The target was a ferredoxin from Pseudomonadota, one of a family of iron-sulfur electron carriers. Its binding site was a mostly helical surface, and the starting design was a 66-residue minibinder with three helices.

Target sequence: MARAGRALAAVGGEAIHRHIFLCGISDKQQCCSRPEGEEAWNFLKARLKQLGLTAPGREGGIVRRTKADCLQICHAGPIALIWPDRVWYHSCTPAVLERIIQQHLIDGVPVAEYRLLPADQSGA

Starting binder: NLSDAELLDMAKRLLRALGISPSKFSEEDQLFYARYEYRLAKERFGGDFEAALRHHEAAVKSDDDQ

Predicted complex (target, then binder):
Amino acid sequence: MARAGRALAAVGGEAIHRHIFLCGISDKQQCCSRPEGEEAWNFLKARLKQLGLTAPGREGGIVRRTKADCLQICHAGPIALIWPDRVWYHSCTPAVLERIIQQHLIDGVPVAEYRLLPADQSGA
Amino acid sequence: NLSDAELLDMAKRLLRALGISPSKFSEEDQLFYARYEYRLAKERFGGDFEAALRHHEAAVKSDDDQ
């Protein structure tokens, strides 16, 4: 138990203010090809680290990331979920992820162009 | 300040270091990426652009891989 508590502290513990979940690597029902999913995941990990968003003590809170096997949206991937904002994104290529990181995760403004909404919520 | 050509070159260097073909980013997306990196270099590395690039390359070698 003490080892698990230390691991939790190392990833941010209660200082985690946002968490991005990315799906695109599952072999089951694929939202994109596996190379696309791996590329997006590797970019996400590297960019969050390069920009210091995962760093302990970050002002405004830590962003963590998780590679999800499946988020049950098997189309238009890679798919990302930003929690606790409850914002979903489609087509999360590295370029789209860069926009999400800068505009949403750093500046707090969701990227409307790539936001995935439930059917009948767009007002059209 | 860097020209768009210099920013595009920087974006290509950064993407290749990550194993990503620059052709997967439009020029607009490359400039978007590089403009943020240029601002960051000014704010955190005193405008030492090569130091900022080395920091980013070193960060991908971390064992924080989840």
């Amino acid at each position: 138990m003490a080892r698990a508590g230390r691991a939790l502290a190392a990833v941010g513990g209660e200082a985690i203010h946002r968490h991005i979940f990315l799906c695109g690597i599952s072999d089951k029902q694929q939202c994109c090809s596996r190379p696309e999913g791996e590329e997006a995941w590797n970019f996400l990990k590297a960019r969050l680290k390069q920009l210091g968003l995962t760093a302990p003590g970050r002002e405004g809170g830590i962003v963590r990331r998780t590679k999800a096997d499946c988020l049950q949206i098997c189309h238009a991937g890679p798919i990302a979920l930003i929690w606790p904002d409850r914002v979903w994104y489609h087509s999360c290529t590295p370029a789209v992820l860069e926009r999400i990181i800068q505009q949403h995760l750093i500046d707090g403004v969701p990227v409307a162009e790539y936001r995935l909404l439930p059917a009948d919520q767009s007002g059209a | 300040n860097l020209s768009d050509a210099e920013l595009l070159d920087m974006a290509k260097r950064l993407l290749r270091a990550l194993g990503i073909s620059p052709s997967k980013f439009s020029e607009e997306d490359q400039l978007f990426y590089a403009r943020y990196e240029y601002r960051l270099a000014k704010e955190r590395f005193g405008g030492d652009f090569e130091a900022a690039l080395r920091h980013h390359e070193a960060a991908v070698k971390s064992d924080d891989d989840q």

At the site, the target's nonpolar Phe43, Leu51, Pro94 and Ala95 lay among acidic Glu39 and Glu98, polar Gln50 and Gln102, and basic residues including Arg47, Lys49 and Arg99. All structures and binding effects described here were computed, not measured in a laboratory. Each candidate was built from and compared with the baseline, the best design up to that point.

The first candidate, Asp29→Gln/Tyr36→Thr/His56→Ser, was predicted to weaken binding. The binder's Asp29 had formed a salt bridge with target Arg99, which neutral glutamine cannot do. Tyr36 had rested against target Leu51 and Gln102, and His56 against Gln50, so shorter side chains may have left gaps, although no reliable complex emerged to show this.

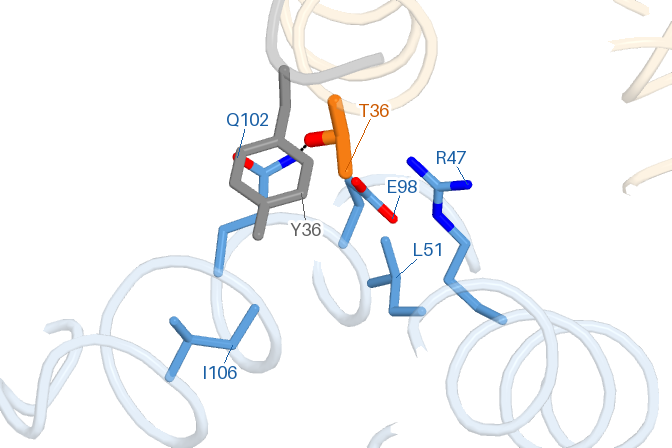
Tyr36→Thr near target Leu51 and Gln102, with the old side chain gray, the new one orange and target residues blue. Only one of the repeated predictions is pictured each time, with dashes for its possible hydrogen bonds; some don't hold up in repeat predictions, and the text doesn't count them.

With Phe32→Asn/Glu37→Leu/Asp64→Gln/Gln66→Trp, predicted affinity decreased sharply. In binder helix 2, Phe32 had lain against target Glu98, Arg99 and Gln102, while Glu37 had paired with Arg47. The new pose was uncertain, but losing the ring and the charge probably mattered more than altering the loosely engaged tail.

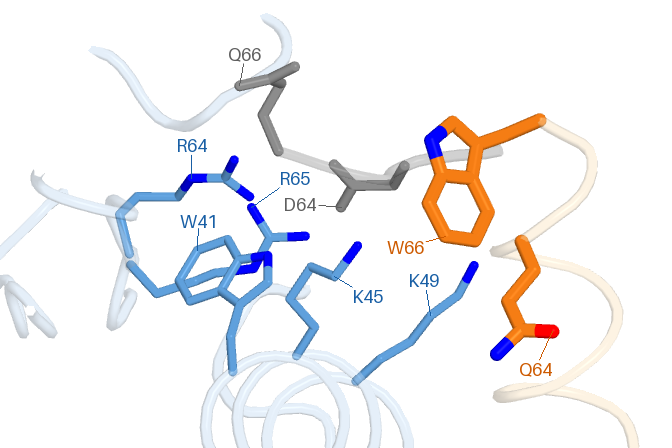
Gln66→Trp/Asp64→Gln overlaid on the baseline pose, near target Trp41, Lys45, Lys49 and Arg65.

Ile20→His/Tyr33→Glu/Val60→Thr was expected to be a much weaker binder and could not be placed with confidence. The loop residue Ile20 had nestled against target Glu39, Phe43 and Pro94, a partly nonpolar patch that may suit histidine poorly. Tyr33 had contacted target Arg47 and Glu98, and the latter could repel a glutamate.

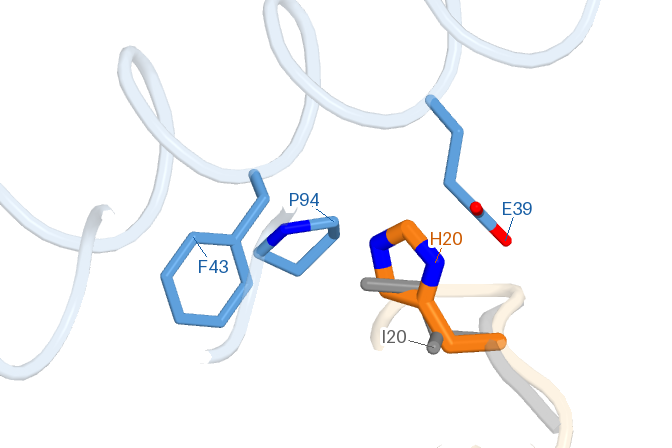
Ile20→His overlaid on the baseline pose, beside target Glu39, Phe43 and Pro94.

Phe32→Met/Arg44→Pro/Ser62→Thr was predicted to impair binding severely. It removed the Phe32 ring and replaced a serine that had hydrogen-bonded to target Lys49. Binder Arg44 had only grazed target Leu51, but proline there may have distorted helix 2. The new contacts remained unresolved.

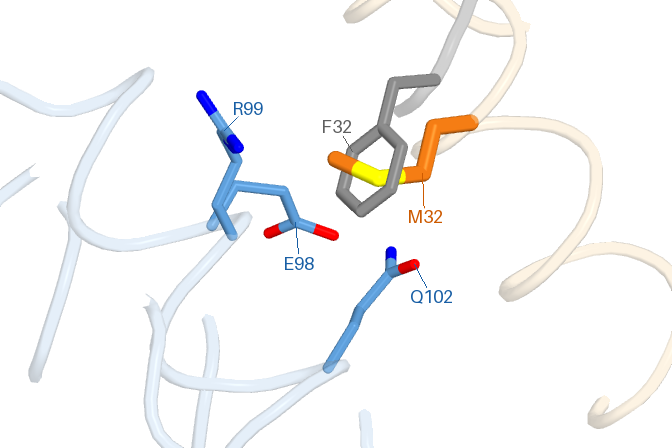
Phe32→Met with target Glu98, Arg99 and Gln102.

Phe32→Ala/Tyr36→Phe/His56→Tyr brought a large decrease in predicted affinity and left no dependable pose. Alanine presumably could not cover the long target side chains on which Phe32 had rested. Tyrosine may also have disrupted the hydrogen bond, involving backbone, between binder position 56 and target Gln50.

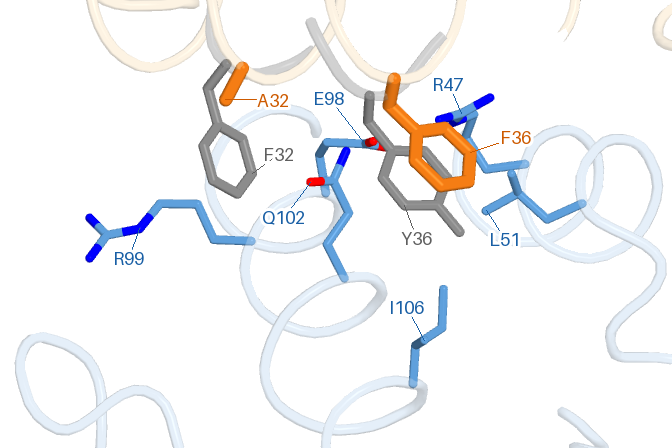
Tyr36→Phe/Phe32→Ala near target Leu51, Glu98, Arg99 and Gln102.

Leu18→Arg/His55→Phe/Ala59→Leu was predicted to weaken binding greatly. Leu18 in helix 1 had made a nonpolar contact with target Phe43, and Ala59 in helix 3 had sat against target Lys49 and Gln50. A buried charge at the former or crowding at the latter was plausible, though the binder's placement was unclear.

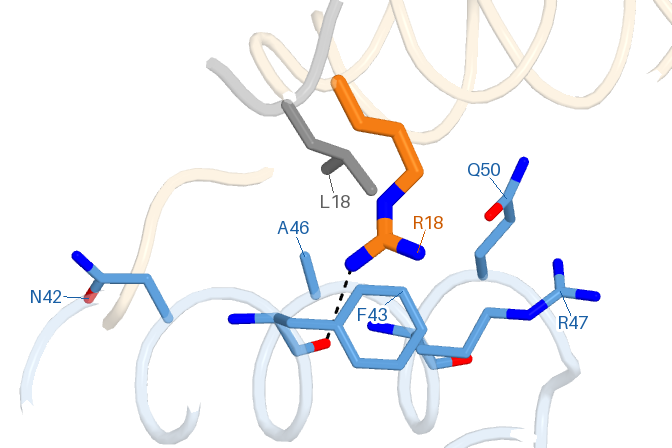
Leu18→Arg beside target Phe43, Ala46, Arg47 and Gln50.

For Phe32→Ala/His56→Tyr/Ala59→Asp, predicted affinity decreased steeply. No trustworthy complex resulted, perhaps because two regions were disturbed at once: the ring's contact around target Arg99 and the fit of helix 3 against target Lys49 and Gln50.

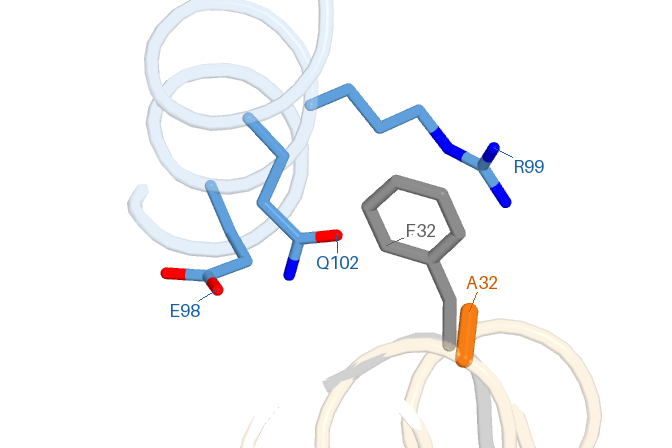
Phe32→Ala overlaid on the baseline pose, with target Glu98, Arg99 and Gln102.

Lys24→His/His56→Tyr/Ala59→Leu/Asp65→Asn was predicted to impair binding. Binder Lys24 had made a salt bridge with target Glu39, which a mostly neutral histidine would be unlikely to keep. The bulkier residues at 56 and 59 may have crowded target Gln50, but the pose was too uncertain to tell.

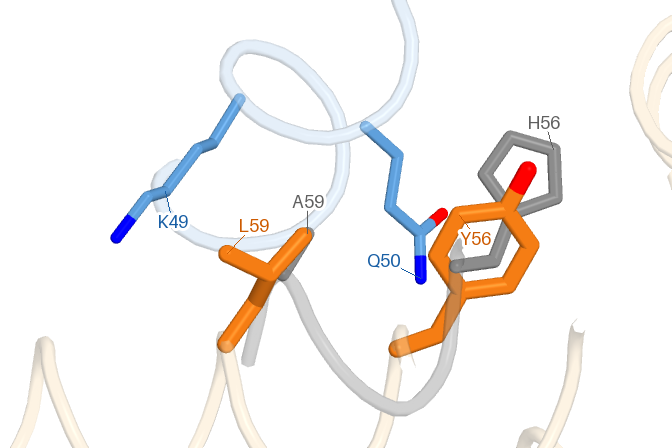
Ala59→Leu/His56→Tyr beside target Lys49 and Gln50.

Leu40→Arg/His56→Asn/Val60→Ala was predicted to strengthen binding greatly and became the baseline. Whereas Leu40 in helix 2 had only brushed target Leu51, arginine packed against it and hydrogen-bonded to the backbone of target Gln50. Asn56 preserved the histidine's interactions with Gln50, and Ala60 stayed peripheral. Arginine's long stem and hydrogen-donating tip offered a likely explanation, although its contribution was not isolated.

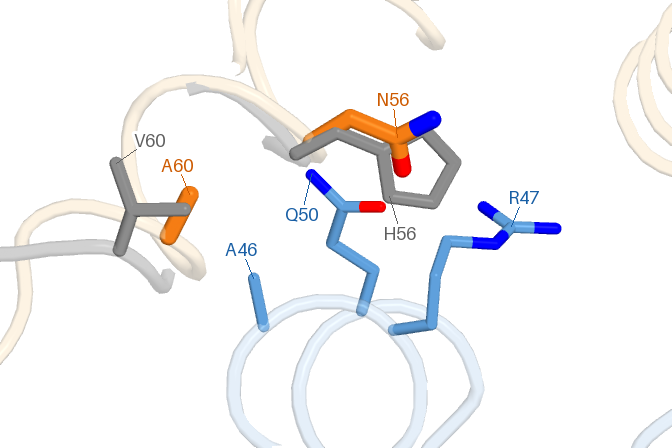
His56→Asn/Val60→Ala near target Ala46, Arg47 and Gln50.

Phe25→Tyr/Phe32→Leu/Glu57→Asp was expected to be a far weaker binder than this new baseline, and its position on the target was unresolved. The loop residue Phe25 had contacted target Phe43, Pro94 and Ala95, where an added hydroxyl might lack a partner. Leucine at 32 kept nonpolar character but lacked the ring's broad face.

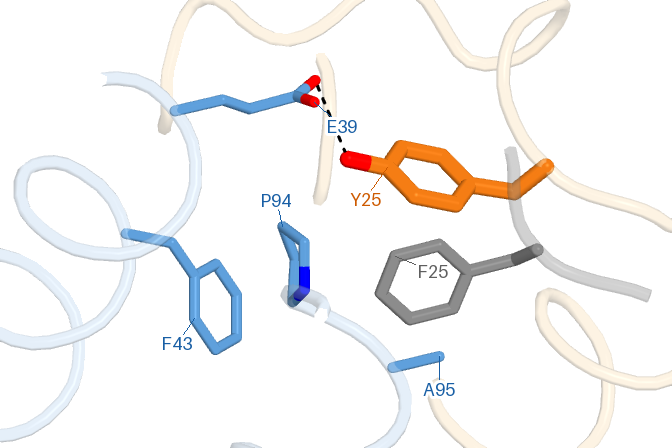
Phe25→Tyr with target Glu39, Phe43, Pro94 and Ala95.

After Phe32→Ala/Arg40→Glu/His55→Phe, predicted affinity decreased sharply, with no reliable pose. Besides losing the ring at 32, the binder traded Arg40 for a carboxylate, which cannot donate a hydrogen bond to the backbone of target Gln50.

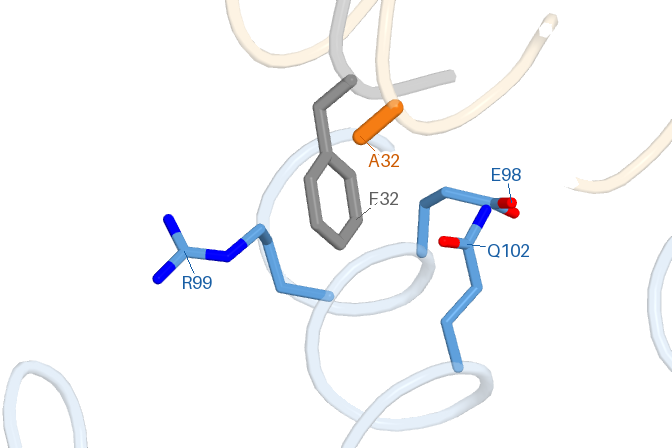
Phe32→Ala beside target Glu98, Arg99 and Gln102.

Leu18→Phe/Tyr36→Val/His55→Phe/Glu57→Lys was predicted to improve binding, and all four mutations were carried forward. Phe18 reached beyond target Phe43 to Ala46, Arg47 and Gln50, while Phe55 settled against Gln50. Val36 kept target Gln102 but lost Leu51, and Lys57 had no stable partner. Elsewhere, binder Ile20 and Glu37 gained packing against target Glu39 and Arg47, respectively. The gains apparently outweighed two further costs: binder Phe25 lost target Phe43, and binder Arg40 came near the similarly charged target Arg47.

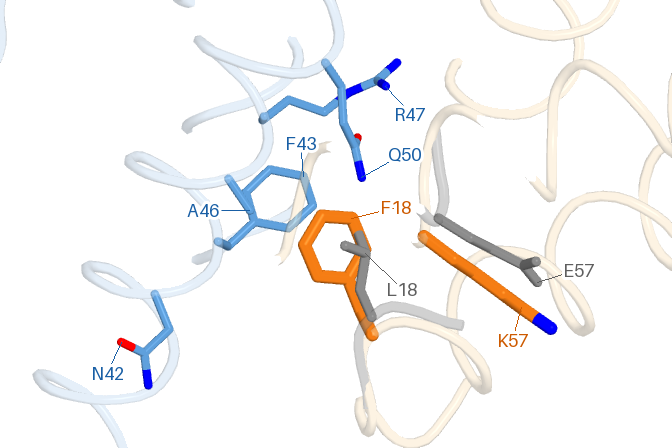
Leu18→Phe/Glu57→Lys, shown with target Phe43, Ala46, Arg47 and Gln50.

Ile20→Val/Val36→Ile/Asp64→Pro was predicted to weaken binding substantially. Positions 20 and 36 kept their partners, and position 64 lost only a glancing contact with target Lys45, so local contacts explained little. The damage may have been indirect, since binder Glu28 lost its salt bridge to target Arg99 and binder Asn56 its hydrogen bond to target Gln50.

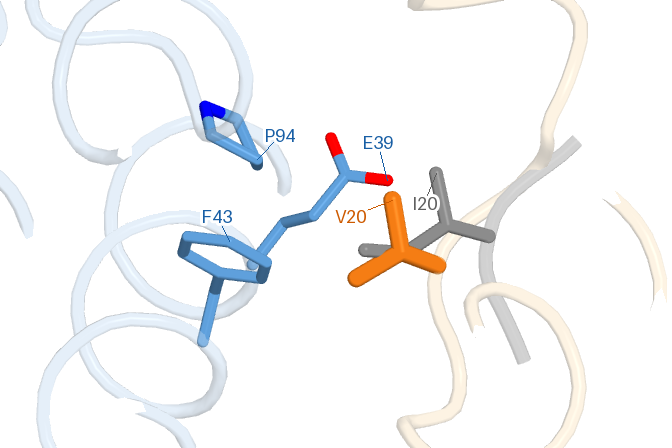
Ile20→Val beside target Glu39, Phe43 and Pro94.

Phe18→Leu/Asp29→Glu/Arg40→Leu/Asn56→Gln greatly decreased predicted affinity. Both salt bridges to target Arg99, from binder positions 28 and 29, disappeared, and Leu40 could not hydrogen-bond to target Gln50. Leu18 contacted only target Phe43, and binder Glu37 and Phe55 also lost packing. An extra hydrogen bond from Gln56 to target Gln50 evidently did not compensate.

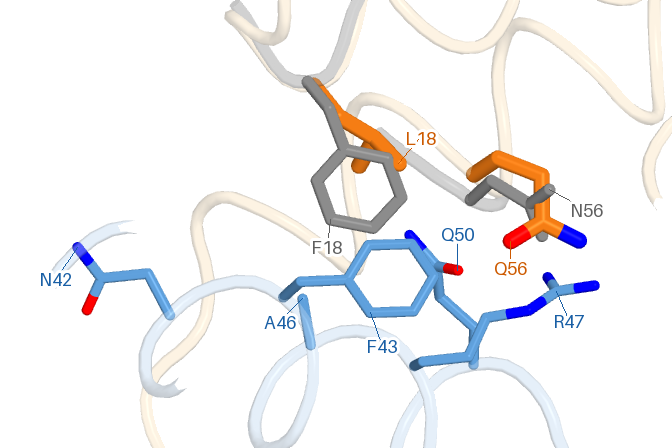
Phe18→Leu/Asn56→Gln near target Phe43, Ala46, Arg47 and Gln50.

Phe32→Arg/Ala60→Tyr/Lys61→Leu/Asp63→His was expected to be a much weaker binder. Of the replaced residues, only Phe32 had engaged the target closely. Arginine there may have been repelled by target Arg99, though no convincing pose was available to confirm it.

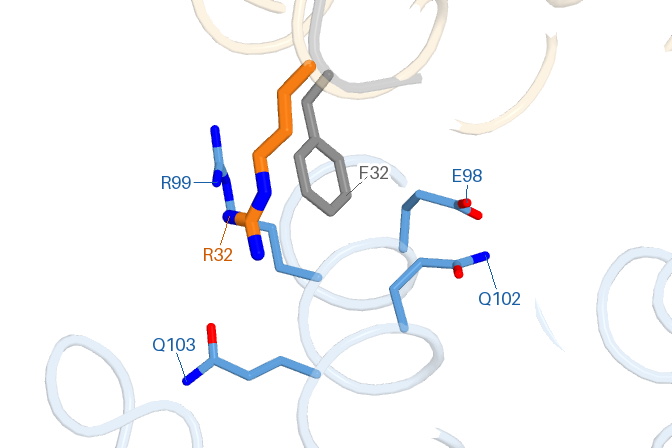
Phe32→Arg overlaid on the baseline pose, near target Glu98, Arg99, Gln102 and Gln103.

Tyr33→Leu/Asn56→Tyr/Ala59→Tyr/Lys61→Leu was predicted to impair binding severely. Leu33 retained target Glu98 but no longer reached Arg47. Target Gln50 lost both its hydrogen bond with binder position 56 and its contact with binder Phe55. Although Tyr59 added packing against target Lys49, two new rings may have been too bulky for this face of helix 3.

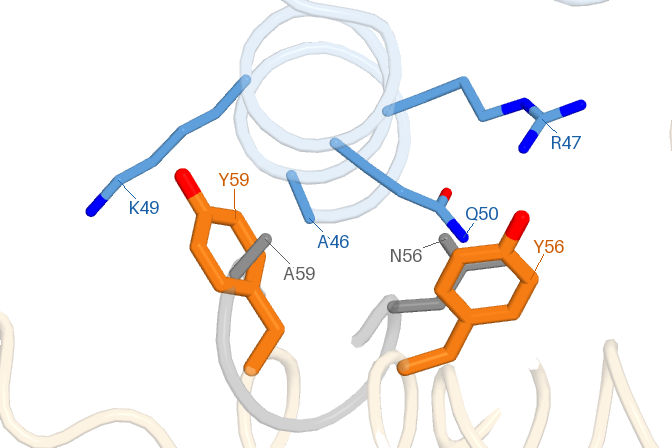
Ala59→Tyr/Asn56→Tyr with target Ala46, Arg47, Lys49 and Gln50.

With Phe18→Leu/Glu37→Asp/Ala52→Leu, predicted affinity increased, and the mutations were kept. Their own contacts did not explain why: Leu18 touched only target Phe43, Asp37 kept the salt bridge to target Arg47 without the packing, and Leu52 made no lasting contact. A subtle repositioning may have helped, as binder Tyr33 now reached target Phe43 and binder Asp65 paired with target Lys45.

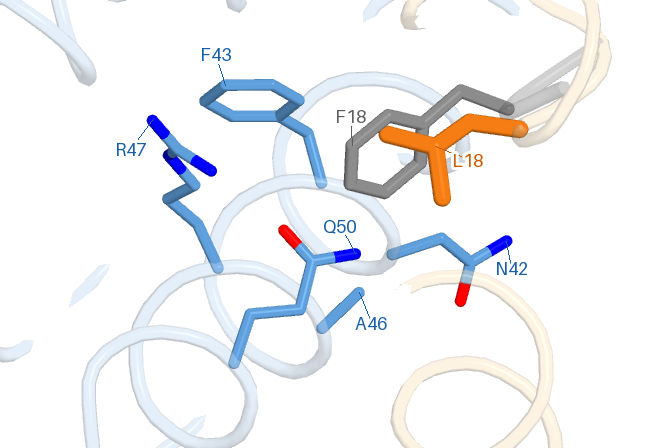
Phe18→Leu beside target Phe43, Ala46, Arg47 and Gln50.

This candidate was the best overall and was expected to be a far stronger binder than the starting design. With Leu18 restored, its net mutations were Tyr36→Val/Glu37→Asp/Leu40→Arg/Ala52→Leu/His55→Phe/His56→Asn/Glu57→Lys/Val60→Ala.

Final binder: NLSDAELLDMAKRLLRALGISPSKFSEEDQLFYARVDYRRAKERFGGDFEALLRFNKAAAKSDDDQ

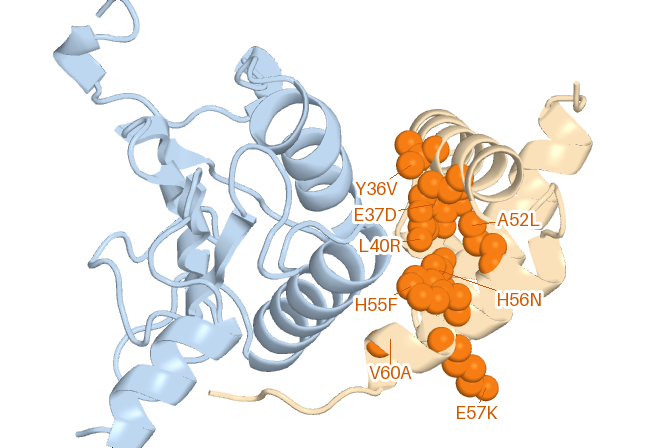
The final complex, with the target pale blue, the binder pale orange and side chains that differ from the start as orange spheres.

Overall, the predictions favored nonpolar or aromatic side chains at binder positions 18, 20, 25 and 33, covering target Phe43, Pro94 and Ala95, and a phenylalanine at 32 against target Glu98, Arg99 and Gln102. Around these they favored complementary charges: binder Lys24 for target Glu39, acids at 28 and 29 for Arg99, an acid at 37 for Arg47, and tail aspartates at 64 and 65 for Arg65 and Lys45. Target Gln50 was best served by arginine at binder position 40 and asparagine at 56 for hydrogen bonding, with phenylalanine at 55 and a small alanine at 59 for close packing.

The predictions disfavored candidates that replaced Phe32, put polar side chains at 18 or 20, gave up salt bridges or Arg40, placed tyrosine at 56, enlarged Ala59, or introduced proline into a helix. Because mutations always came in groups, these preferences remained inferences rather than isolated effects.